Side-chain preferences at a minibinder interface with PhzB2

A tryptophan on a helix is the most distinctive residue of this site on PhzB2, a phenazine biosynthesis protein from Pseudomonas aeruginosa. The site also includes a strand bearing isoleucines, a helix bearing leucines and several loops. Variants of an 88-residue minibinder were each compared with the template, meaning the best design so far. Every structure was computed, and every statement about binding was inferred from those models without measurement.

Target sequence: MLDNAIPQGFEDAVELRRKNRETVVKYMNTKGQDRLRRHELFVEDGCGGLWTTDTGSPIVIRGKDKLAEHAVWSLKCFPDWEWYNIKVFETDDPNHFWVECDGHGKILFPGYPEGYYENHFLHSFELDDGKIKRNREFMNVFQQLRALSIPVPQIKREGIPT

Starting binder: MTIEEVKEEVLKAIEEYIPLDEEFEELLKEAFDKMTKEELEEMLNAVRNNYSKNEKAVMYIIFLYIFHLAPDLFDKAFEVFNEYYKKR

The first design combined I66L and F74V. Binder Ile66, on helix 4, had rested against target Trp73, and Phe74, on helix 5, against target Trp73, Lys76 and Cys77. Predicted binding was stronger, and both mutations were kept. Leu66 only grazed the tryptophan, while Val74 gave up Cys77 and binder Phe78 gained target Lys76 and Cys77. Removing one ring may have let its neighbour settle.

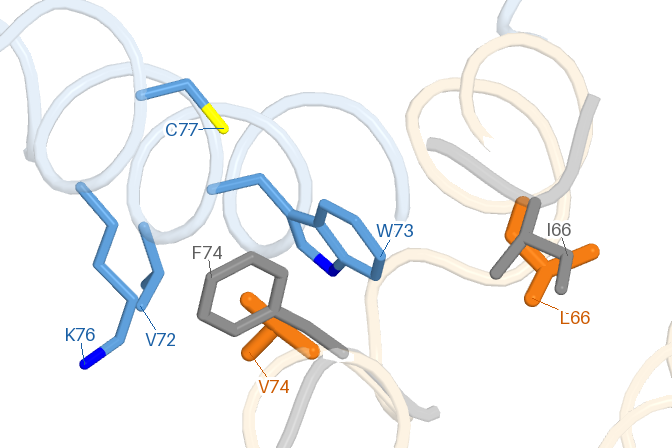
F74V and I66L beside target Trp73, Lys76 and Cys77, with old side chains gray, new ones orange and target residues blue. In every panel, a dashed line is a polar contact in that particular model; a bond that most other predictions lack is treated as absent in the text.

Y60F and L69Y both altered helix 4. Binder Tyr60 had lain among target Phe109, Leu145, Leu148 and Ile150 and hydrogen-bonded to Gln144, while Leu69 had touched target Ile59 and made a backbone hydrogen bond to Lys66. The predicted loss was large, and the template stood. The binder could no longer be placed reliably. Losing the tyrosine hydroxyl was a plausible cause, but so was added bulk at position 69.

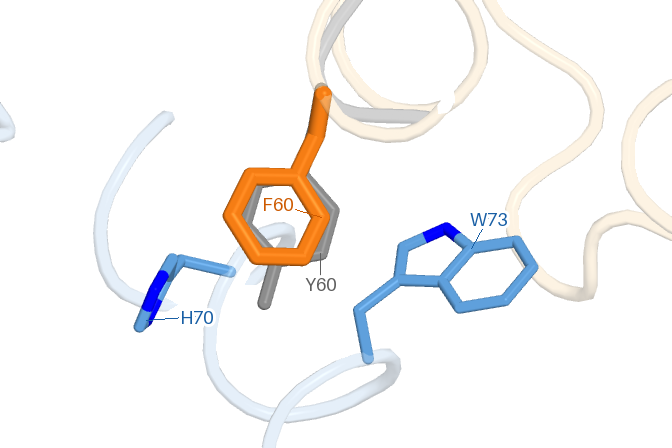
Y60F, with the old binder laid onto the new pose and target His70 and Trp73 drawn.

In the next design, A46S replaced a helix 3 alanine lying against target Thr55, and V74M a valine touching target Trp73 and Lys76. Predicted affinity increased, making this the template. Ser46 added a hydrogen bond to target Asp54 and Met74 stayed on Trp73, although binder Asp75 lost its salt bridge to target Lys76. Either a hydroxyl beside the polar loop or a flexible chain against the indole could have helped.

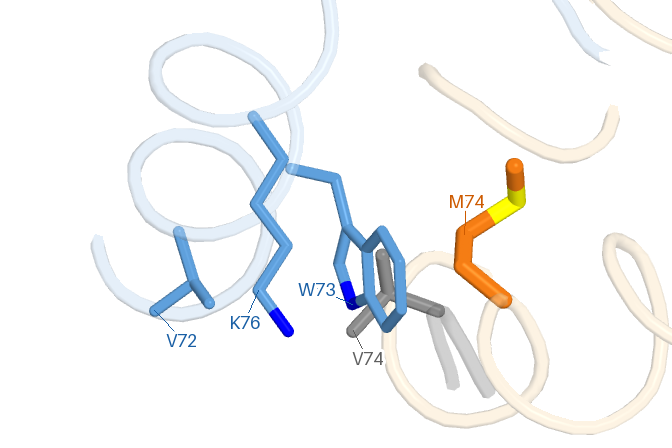
V74M beside target Val72, Trp73 and Lys76.

K56W was paired with F81I. Binder Lys56, on helix 4, had made a backbone hydrogen bond to target Tyr112, and Phe81, on helix 5, had covered target Pro110. This design was expected to be a weaker binder and was dropped. Trp56 kept the bond and lay against target Gly111 and Tyr112, and Ile81 still met the proline, but binder Leu69 lost its backbone bond. The bulky indole may have shifted the binder, or isoleucine may have covered proline less well.

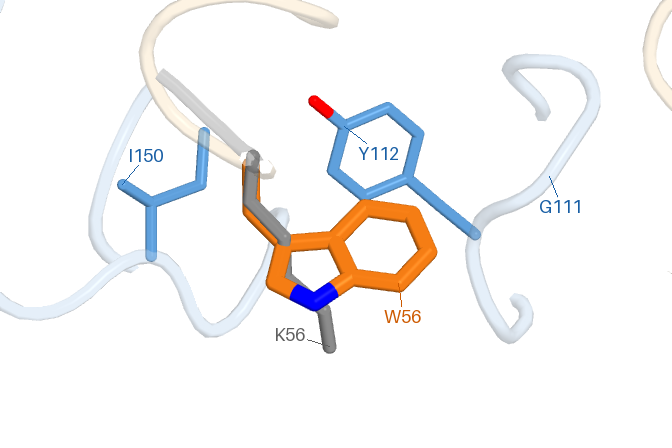
K56W beside target Gly111, Tyr112 and Ile150.

Y60W alone enlarged the binder tyrosine that sat among the target's leucines and bonded to Gln144. Predicted affinity decreased, so tyrosine stayed. Trp60 still hydrogen-bonded to Gln144 and reached target Val141, but no longer nestled against the glutamine. The pocket therefore seemed sensitive to ring shape even when a donor was present.

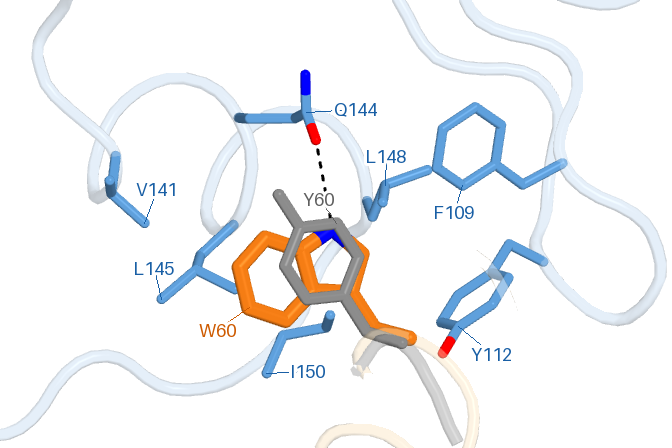
Y60W among target Phe109, Val141, Gln144, Leu145 and Leu148.

N45E and D72E introduced two glutamates. On helix 3, Asn45 had only brushed target Thr55; on helix 5, Asp72 had sat near the similarly charged target Glu69. The pair gave a predicted gain and entered the template. Glu45 settled against Thr55, and Glu72, though still near Glu69, formed a salt bridge with target Lys66. Longer reach probably helped, but the two contributions were not separated.

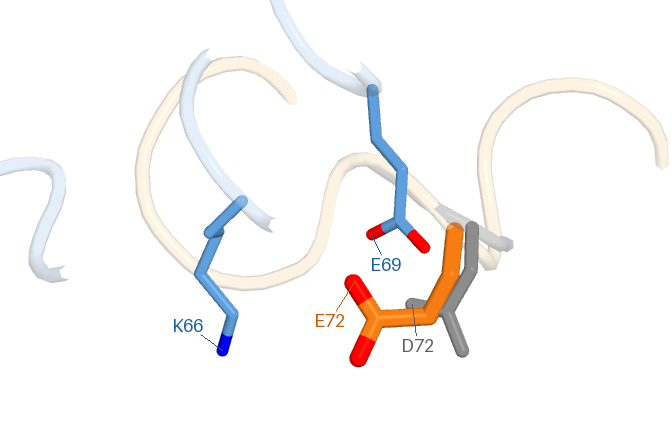
D72E beside target Lys66 and Glu69.

N82E changed a helix 5 asparagine at the fringe of target Pro110 and Gly111. Predicted binding was about the same, and the mutation was left out. Glu82 made fuller contact with the proline, but its charge found no partner.

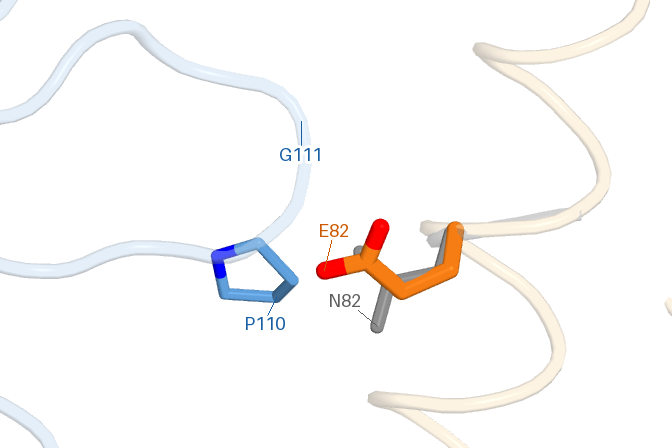
N82E beside target Pro110 and Gly111.

F67R and D75W followed. Binder Phe67, on helix 4, had been surrounded by target His70, Trp73, Ser74, Cys77 and Phe78, while binder Asp75 had touched Trp73. Predicted affinity hardly moved, and the template was retained. Arg67 exchanged that packing for a hydrogen bond to His70, and Trp75 lay against the target tryptophan. One mutation may have offset the other, though the contacts could not establish this.

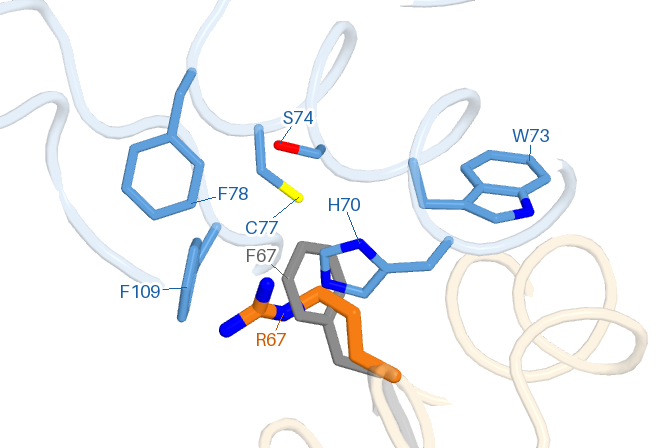
F67R among target His70, Trp73, Ser74, Cys77 and Phe78.

Y85A removed a helix 5 ring that had rested on target Gly111. There was no appreciable predicted gain or loss, so the template stayed. Ala85 still reached the glycine, suggesting that the ring added little.

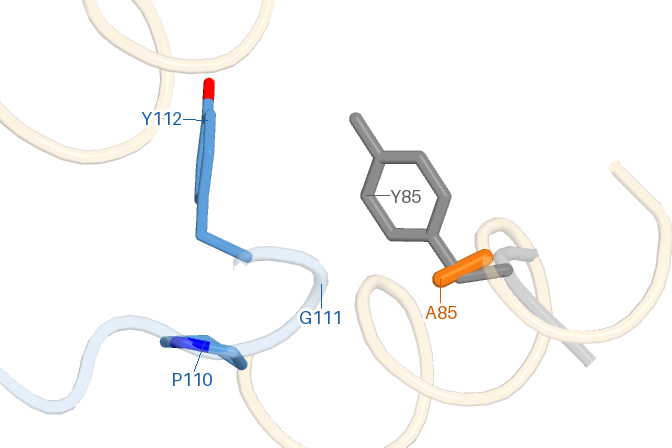
Y85A beside target Pro110, Gly111 and Tyr112.

S46Y and K56M replaced the serine bonded to target Asp54 and the lysine lying against target Tyr112. Predicted binding stayed level, and neither was adopted. Tyr46 spread over target Thr53, Thr55, Ser57 and Ile59 with new hydrogen bonds, and Met56 added target Ile150 and Pro151. Binder Glu42, however, lost its bonds to Thr55 and Ser57, perhaps cancelling any benefit.

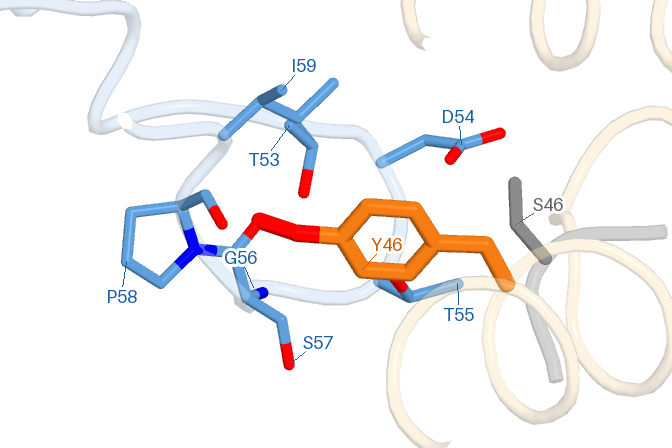
S46Y along target Thr53 to Ile59.

E42N shortened and neutralised that helix 3 glutamate, which in the template had hydrogen-bonded to target Thr55 and Ser57. A slight predicted gain carried it forward. Asn42 kept only the Ser57 bond, so its contacts did not explain the result; less negative charge near target Asp54 was one possibility.

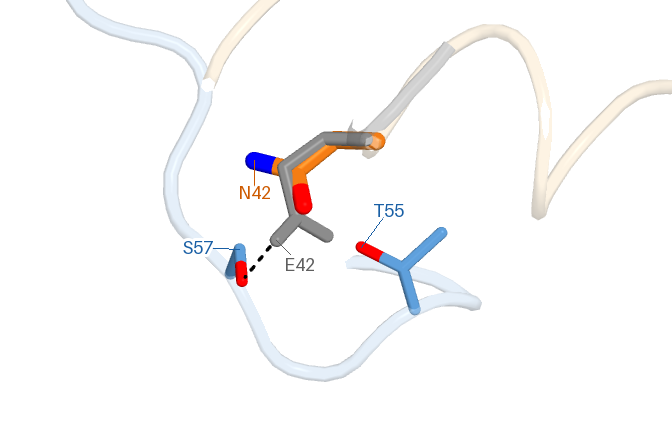
E42N beside target Thr55 and Ser57.

N82E was then made on the updated template, where the asparagine skimmed target Pro110. Predicted affinity was again essentially unchanged, and asparagine remained. Glu82 leaned on the proline and binder Tyr85 gained a hydrogen bond to target Tyr112, apparently to little effect.

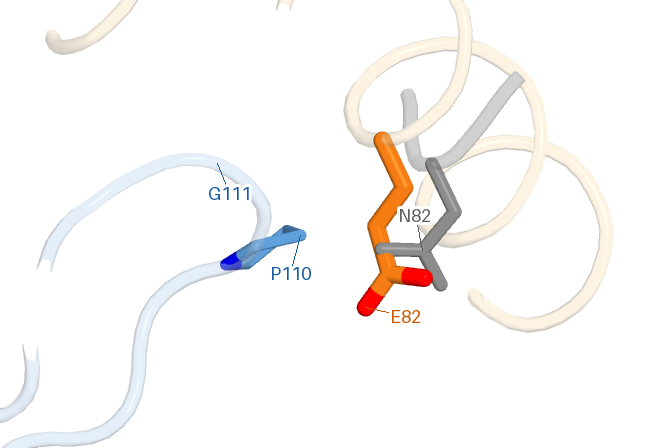
N82E with target Pro110 and Gly111.

Another design joined N50F to Y85A. Asn50, in a binder loop, had lacked any consistent target contact, and Tyr85 had touched target Pro110 and Gly111. The result was expected to be a stronger binder and became the template. Phe50 lay against target Asp54 and Leu145, while Ala85 kept Gly111. Since Y85A alone had been neutral on an earlier template, the new phenyl ring was the likelier cause, perhaps by covering more nonpolar surface.

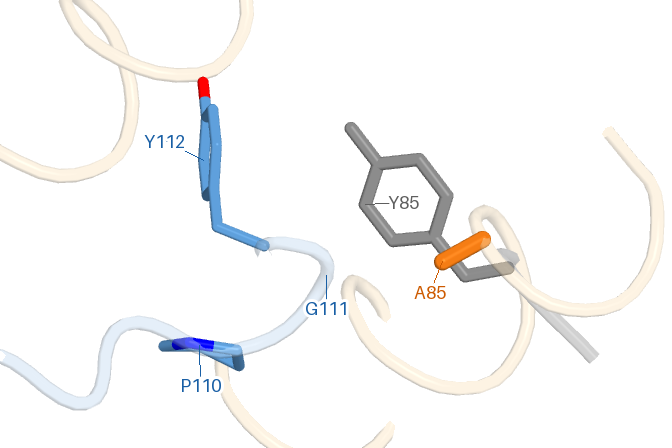
Y85A with target Pro110, Gly111 and Tyr112.

A57I and L69E both lay on helix 4. Ala57 had scarcely reached target Ile150, and Leu69 had contacted target Ile59 and, through a backbone bond, Lys66. Predicted binding was comparable, and neither was kept. Ile57 met Ile150 more fully and Glu69 preserved both contacts, suggesting that those contacts did not require leucine.

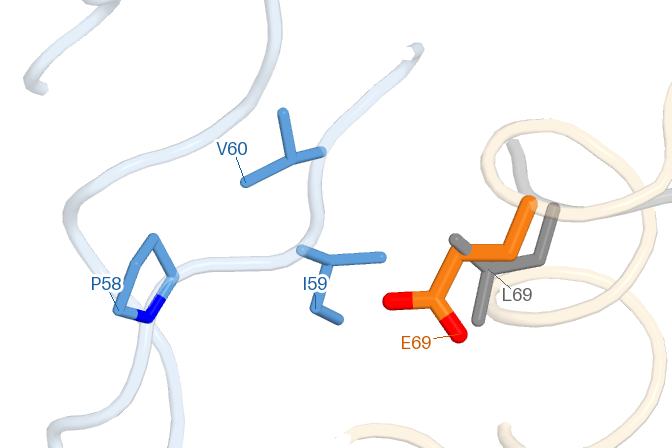
L69E beside target Pro58, Ile59 and Val60.

The best design overall carried E42N, N45E, A46S, N50F, I66L, D72E, F74M and Y85A. Its predicted binding was far stronger than that of the starting binder, and its interface was modelled with confidence.

Final binder: MTIEEVKEEVLKAIEEYIPLDEEFEELLKEAFDKMTKEELENMLESVRNFYSKNEKAVMYIIFLYLFHLAPELMDKAFEVFNEYAKKR

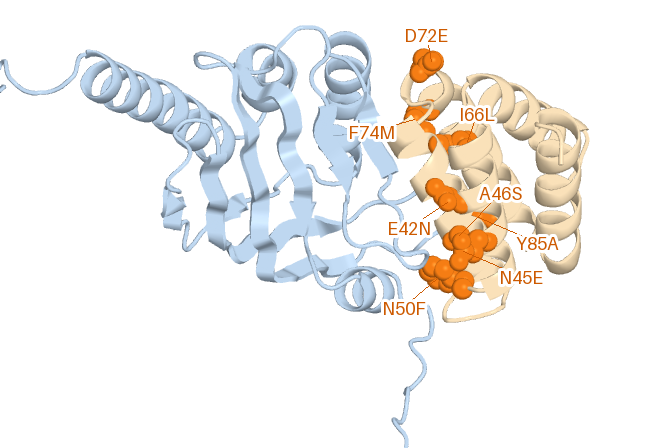
The final complex, with the target pale blue, the binder pale orange and side chains differing from the start as orange spheres.

The predictions favored an interface carried by binder helices 4 and 5. Tyrosine was preferred at position 60, offering a ring to the target's nonpolar pocket and a hydroxyl to Gln144, with binder Phe50 extending the cover over target Leu145. Binder Phe67, Met74 and Phe78 gathered around target Trp73, although arginine at 67 was tolerated alongside tryptophan at 75. Binder Leu64, Tyr65 and His68 covered target Ile59 but were never varied. At the polar margins, the favored designs had Asn42, Glu45 and Ser46 facing the target loop from Asp54 to Ser57, and Glu72 reaching target Lys66. The models argued against tryptophan at position 60 and against the pairs Y60F with L69Y and K56W with F81I, whereas added charge at 82 or a ring at 85 made little difference.